Reshaping a nanobody's contacts with HicB

The nanobody covered a patch of HicB, a protein from Alphaproteobacteria, where strands and loops met a helix. Acidic side chains mingled there with aromatic, aliphatic and basic ones. All structures were predicted, and effects on binding were estimated from those models rather than measured.

HicB sequence: MRLYKGYSGSLEFNDEDMVFHGRVLGIRDIVTFEAESADELVKAFHDSVDDYLAFCKERGTEPQKPYSGKLALRTTPEIHALLSKAAANDGKSVNQWISDTLAEVAQKRVDDGSTKVRTRAH

Starting nanobody: QVQLQESGGGLVQAGGSLRLSCAASERTSSRNAMGWFRQGPGKEREFAAAIDWGGRITYYADSVKGRFTISRDNDKNTVYLQMNSLKPDDTAVYYCAAGRLFFYPDGSPYLRASYWGQGTQVTVSS

Predicted complex (target, then binder):
């Protein structure tokens, strides 16, 4: 499923109850959602994430994230200079330029690799 | 918005039975779990029972397990609490609730209620 507020969901169809069952991924708490149709499914997922965030706020806890968004990069002085020049040419910080560039490249690689659709067992 | 209306409360002798009902006005776009909380005299509101939206998963507080049975009829948007072998300690205002079941990593359930009924009094005489 497409990310919503930084979360993804798993999905399984149960043919005993004819219902899609999903789970919010990357958190230790168990948050599930259910839908009888694709139209309901996206809203059910979004609602489950919104309810999780509200639950965390009420508990006074920070919501768990599957990924921090922070990476450490070790590279060469020569590559660092190239990155600095490329970022300056685009009017961006080095960090912003790297983030934007990697997002585009990573999305292409995920799209190229995602020609198969899988149902995940829970 | 879900509006919840309880019914079926009343006075009963110890060892007796009551059946509570809770009708929801309409289903939201999300599939809510439903359940019952209760508040005895001088006590804080406590969880009693919950059922997931599909009726497949039920959970009970230890104090009522084996005596209370929760069920639901999604066609009527109604949840039921069958209370058997009632004790004076079961005397409370019983509140219907609708919301989401969360589970802690150890599998313990938590019903986060977003909607509440007005409550119905259950009094168990000795």
């Amino acid at each position: 499923m497409r990310l919503y507020k930084g979360y993804s969901g798993s999905l399984e169809f149960n043919d005993e109850d004819m219902v899609f069952h999903g789970r919010v991924l990357g958190i230790r708490d168990i948050v599930t959602f259910e839908a009888e149709s694709a139209d309901e499914l996206v809203k059910a997922f979004h609602d489950s994430v919104d309810d999780y965030l509200a639950f965390c706020k009420e508990r006074g806890t920070e919501p768990q994230k599957p990924y921090s968004g922070k990476l450490a990069l070790r590279t060469t002085p020569e590559i660092h200079a190239l990155l600095s020049k490329a970022a300056a040419n685009d009017g961006k910080s080095v960090n912003q330029w790297i983030s934007d560039t990697l997002a585009e490249v990573a999305q292409k690689r995920v799209d190229d690799g995602s020609t198969k659709v899988r149902t995940r067992a829970h | 918005q879900v509006q919840l209306q309880e019914s079926g409360g009343g006075l009963v002798q110890a060892g007796g039975s009551l059946r509570l009902s809770c009708a929801a006005s309409e289903r939201t776009s999300s599939r809510n779990a439903m359940g019952w909380f209760r508040q005895g005299p001088g006590k804080e509101r406590e969880f009693a029972a919950a059922i997931d939206w599909g009726g497949r998963i039920t959970y009970y507080a230890d104090s009522v397990k084996g005596r209370f049975t929760i069920s639901r009829d999604n066609d009527k948007n109604t949840v039921y609490l069958q209370m058997n072998s009632l004790k004076p300690d079961d005397t409370a205002v019983y509140y219907c609730a609708a919301g989401r079941l969360f589970f802690y990593p150890d599998g313990s359930p938590y019903l986060r209620a977003s909607y509440w009924g007005q409550g119905t009094q259950v009094t168990v005489s000795s």

Each design made substitutions in the best nanobody so far, called the baseline. They came in groups, so the reasons offered for outcomes are inferences.

The first design put serine in place of Gly54, leucine in place of Tyr104 and tyrosine in place of Arg112. Predicted binding was stronger, and this became the baseline. Arg112 had formed salt bridges with HicB's Asp51 and Glu58, whereas the tyrosine lay along the target helix against Asp51, Ala54 and Phe55. The nanobody's Arg31 moved its salt bridges from target Glu36 and Glu40 to Asp47 and Asp51, perhaps compensating. Leu104 still met target Phe55, and position 54 remained without a stable partner.

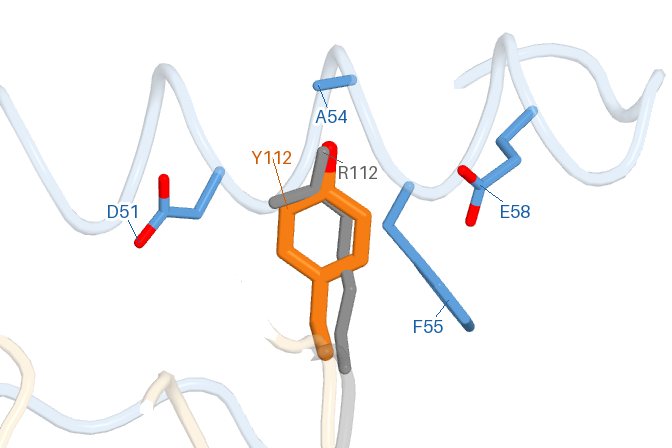
Tyrosine (orange, new) in place of Arg112 (gray, old), with HicB's Asp51, Ala54, Phe55 and Glu58 (blue). Dashes in these pictures mark polar contacts in a single prediction; the text follows the consensus of the predictions, so the two can differ.

Serine in place of Arg100 and leucine in place of Phe102 brought a predicted loss. Serine hydrogen-bonded to HicB's Asp51 but lacked arginine's salt bridge there and its bond to the target's Thr32 backbone. Leucine kept target Val31 and Phe55 while losing Asp51 and Tyr52.

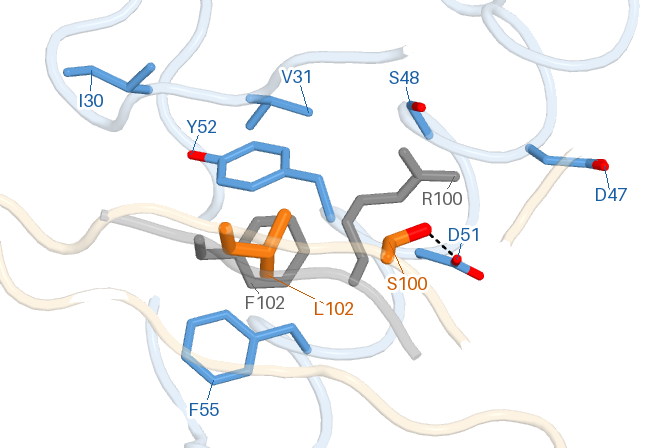
Serine and leucine in place of Arg100 and Phe102, with HicB's Val31, Asp51 and Phe55.

With phenylalanine in place of Trp53 and isoleucine in place of Phe103, predicted binding strengthened, and both were kept. Position 53 still rested on HicB's Val19 and Glu34, and position 103 kept its backbone hydrogen bond with target Ile30. These unchanged contacts did not explain the gain.

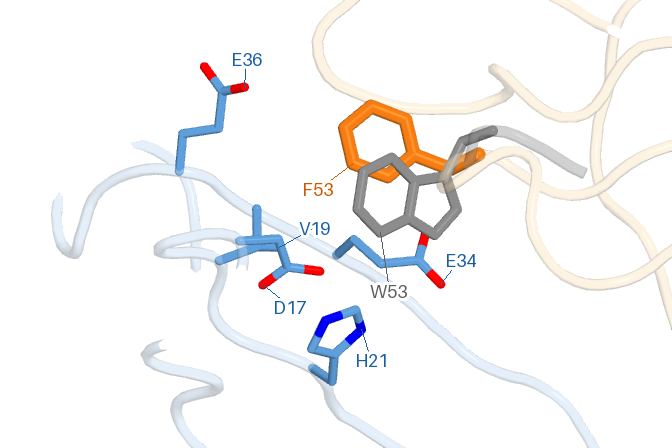
Phenylalanine in place of Trp53, with HicB's Val19 and Glu34.

Lysine in place of Ser30 and isoleucine in place of Leu104 caused a large predicted loss. Serine's hydrogen bond to HicB's Asp47 vanished, and position 104 shifted from target Phe55 to Asp29, a poorer partner for a hydrocarbon. The nanobody's Arg31 also lost its salt bridge to target Asp51.

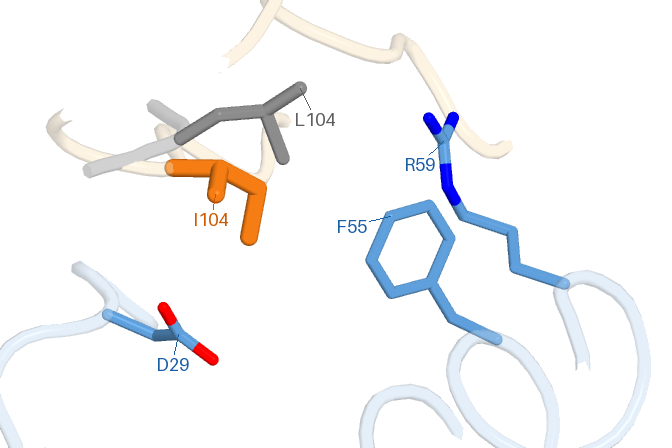
Isoleucine in place of Leu104, with HicB's Asp29 and Phe55.

The next design had alanine in place of Arg31, leucine in place of Phe53 and threonine in place of Arg100. Predicted binding was much weaker. Leucine retained the ring's partners and threonine hydrogen-bonded to HicB's Asp51, but the arginines' salt bridges to target Asp47 and Asp51 were gone, probably leaving the acidic helix poorly matched.

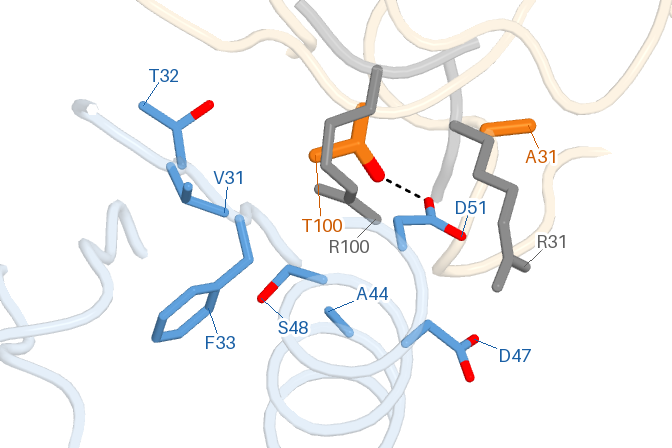
Alanine and threonine in place of Arg31 and Arg100, with HicB's Asp47 and Asp51.

Serine in place of Asn32 and isoleucine in place of Phe102 gave a predicted gain and a new baseline. Position 32 only grazed HicB's Glu34, as before. Isoleucine kept target Val31 and Phe55, trading Asp51 and Tyr52 for Asp29. The nanobody's Ser30 and Arg100 now touched target Ala44 and Val31 respectively, suggesting a closer fit.

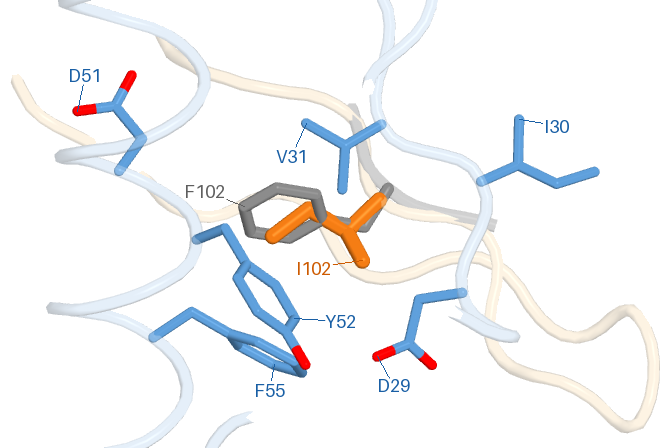
Isoleucine in place of Phe102, with HicB's Asp29, Val31 and Phe55.

Leucine in place of both Arg100 and Ile102 left predicted binding far weaker. The nanobody could not be placed reliably, so its new contacts were unknown, although leucine could not have supplied arginine's salt bridge to HicB's Asp51.

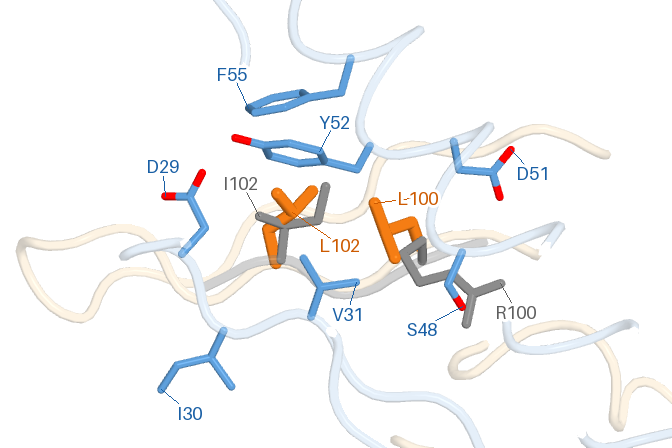
Leucines in place of Arg100 and Ile102, with HicB's Val31, Asp51 and Phe55.

Asparagine in place of Arg31 and glutamine in place of Arg100 produced a large predicted loss. Glutamine preserved the bond to HicB's Thr32 backbone, but asparagine found no lasting partner, and the salt bridges to target Asp47 and Asp51 disappeared. Polarity without positive charge seemed insufficient here.

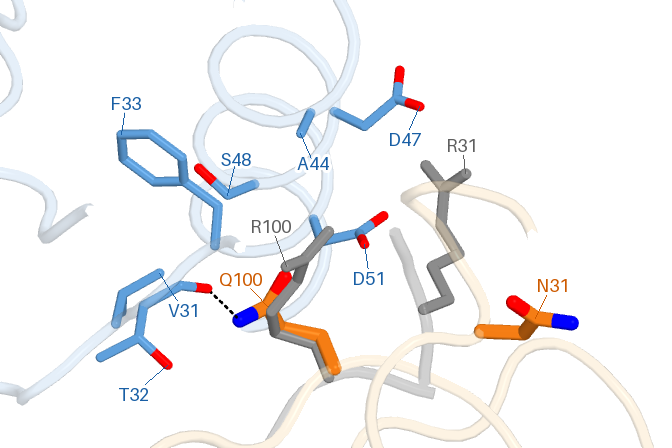
Asparagine and glutamine in place of Arg31 and Arg100, with HicB's Thr32, Asp47 and Asp51.

Another design combined asparagine in place of Asp52, lysine in place of Ile57 and valine in place of Pro109. Predicted binding was stronger, and all three were carried forward. Asp52 had lacked a stable contact, whereas asparagine hydrogen-bonded to HicB's Glu34, which an aspartate would tend to repel. The nanobody's Phe53 backbone also bonded to that glutamate, and its Tyr110 to target Arg59. Positions 57 and 109 made no persistent contact, though lysine's charge may have suited the acidic surface.

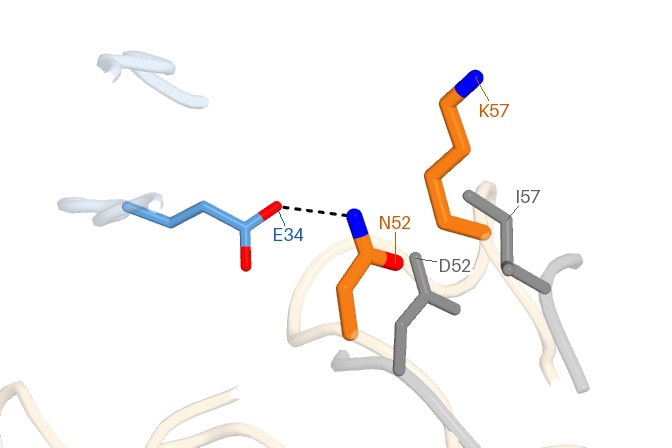
Asparagine and lysine in place of Asp52 and Ile57, with HicB's Glu34.

Methionine in place of Ile102 and serine in place of Tyr110 weakened predicted binding sharply. Methionine kept isoleucine's partners and added HicB's Asp51. Serine still touched target Phe55 but lost the hydrogen bond to Arg59. That loss, the missing ring or methionine's flexibility could have been responsible.

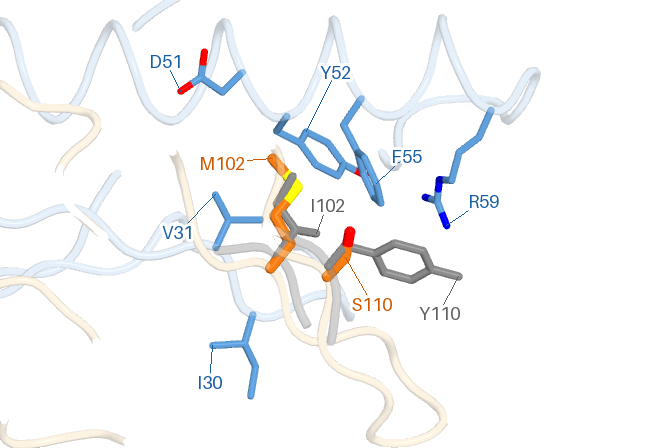
Methionine and serine in place of Ile102 and Tyr110, with HicB's Phe55 and Arg59.

With arginine in place of Ile102 and leucine in place of Ile103, the predicted loss was large, and no dependable arrangement of the complex emerged. Ile102 had nestled among HicB's Val31, Tyr52 and Phe55, where burying a charge would probably be costly.

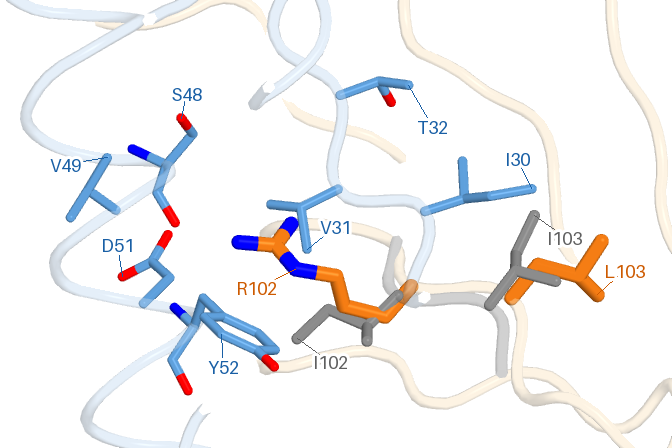
Arginine and leucine in place of Ile102 and Ile103, overlaid on the baseline's pose, with HicB's Ile30, Val31 and Tyr52.

Serine in place of Arg100, threonine in place of Ile102 and methionine in place of Ile103 made predicted binding weaker. Methionine preserved the backbone pairing with HicB's Ile30. However, serine again gave up the target's Asp51 salt bridge and Thr32 bond, and the more polar threonine lost target Val31.

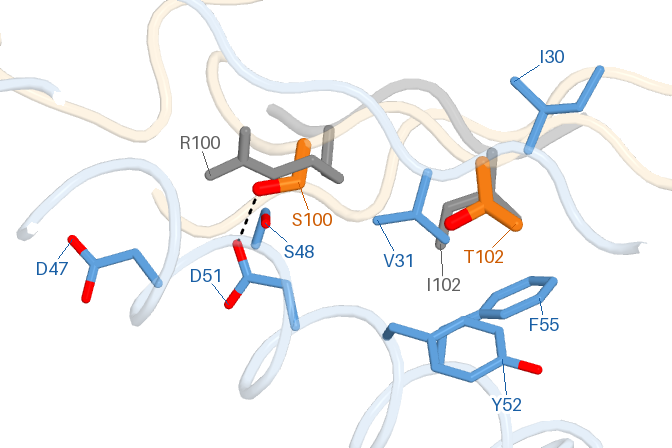
Serine and threonine in place of Arg100 and Ile102, with HicB's Val31, Asp51 and Phe55.

Alanine in place of Ser30 and arginine in place of Leu104 led to a predicted loss. Leucine had only skimmed HicB in this baseline. Arginine gained a salt bridge to target Asp29 but came near the like charge of target Arg59, while alanine had no hydroxyl to bond with target Asp47.

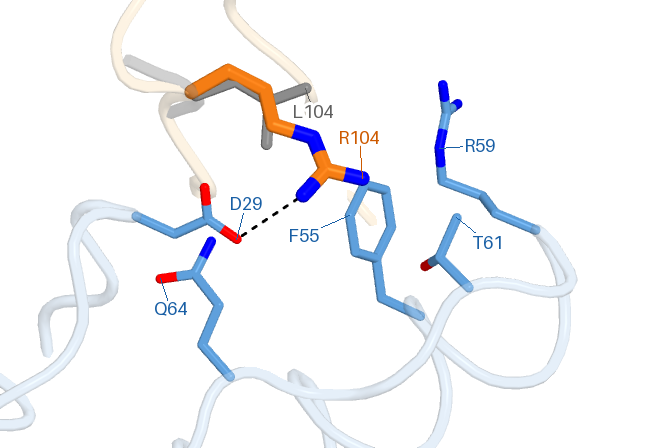
Arginine in place of Leu104, with HicB's Asp29, Phe55 and Arg59.

With arginine in place of Phe53 and alanine in place of Tyr112, predicted binding was weaker. Arginine paired with HicB's Glu36 but lost target Val19 and the bond to Glu34. Of tyrosine's partners along the target helix, alanine reached only Phe55. The new salt bridge apparently could not offset these losses.

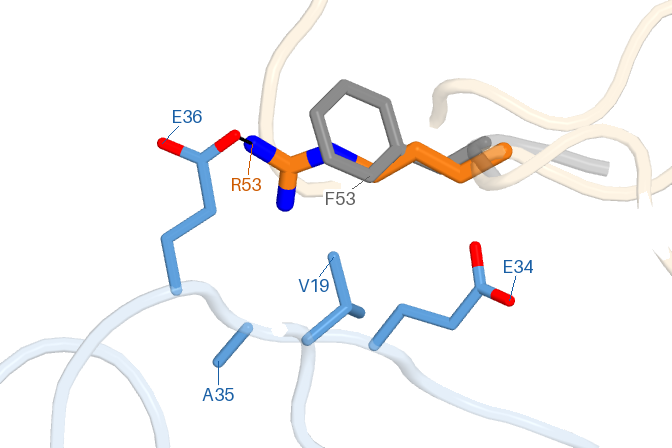
Arginine in place of Phe53, with HicB's Val19, Glu34 and Glu36.

Tyrosine in place of Leu101 and alanine in place of Ile102 brought a steep predicted loss. The nanobody's position was too uncertain to read contacts from. Leu101 had hardly engaged HicB, but alanine may have been too small to fill isoleucine's hydrophobic site.

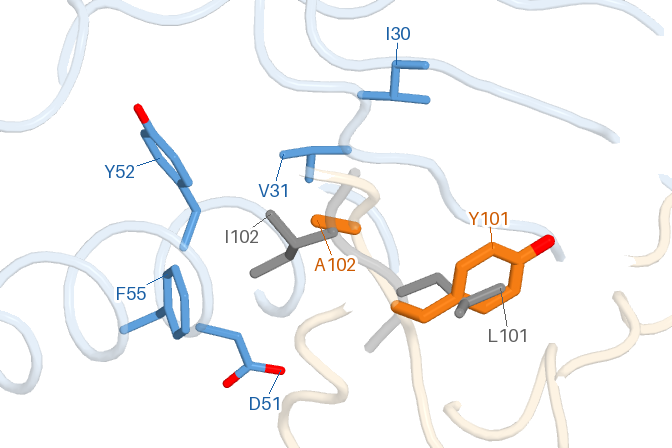
Tyrosine and alanine in place of Leu101 and Ile102, with HicB's Val31, Tyr52 and Phe55.

Glycine in place of Ser30 and arginine in place of Leu101 weakened predicted binding. Glycine lost the hydrogen bond to HicB's Asp47, and position 101 stayed marginal. The nanobody's Asn52 and Phe53 also lost their bonds to target Glu34, although its Ser32 gained one.

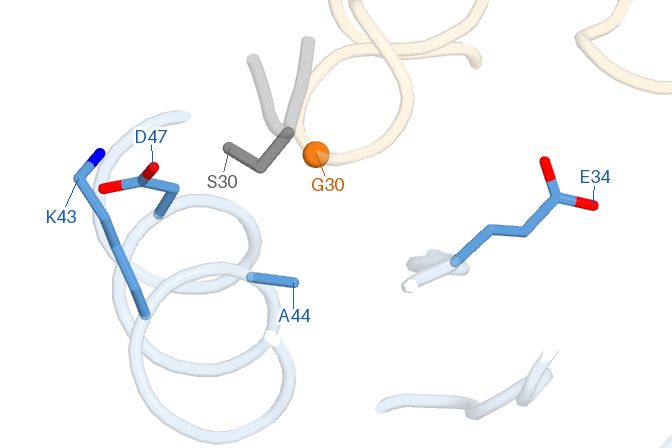
Glycine in place of Ser30, with HicB's Glu34, Ala44 and Asp47.

The best design overall was the ninth, with far stronger predicted binding than the start and a confidently modelled interface. Its accumulated substitutions were Ser32, Asn52, Phe53, Ser54, Lys57, Ile102, Ile103, Leu104, Val109 and Tyr112.

Final nanobody: QVQLQESGGGLVQAGGSLRLSCAASERTSSRSAMGWFRQGPGKEREFAAAINFSGRKTYYADSVKGRFTISRDNDKNTVYLQMNSLKPDDTAVYYCAAGRLIILPDGSVYLYASYWGQGTQVTVSS

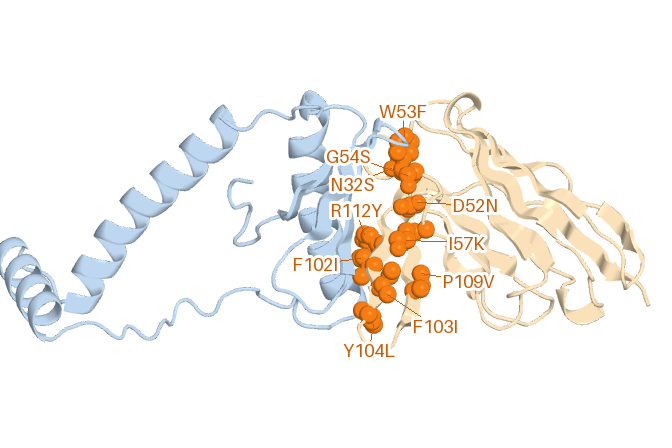
The final complex, with HicB pale blue, the nanobody pale orange and its substituted side chains as orange spheres.

The predictions favored a nanobody that met HicB's Asp47 and Asp51 with arginines at positions 31 and 100 and a serine at 30. They favored isoleucine at 102 against target Val31, Tyr52 and Phe55, backbone pairing from position 103 to target Ile30, and tyrosines at 110 and 112 along the helix. Near target Glu34 and Val19, they preferred a neutral hydrogen-bond donor at 52 and phenylalanine at 53. Although no substitution was tested alone, the predictions argued against removing either arginine, dropping the hydroxyl at 30, shrinking those tyrosines, or making position 102 small, polar or charged. Nor was positive charge welcome everywhere on this acidic target: every design that introduced an arginine had weaker predicted binding.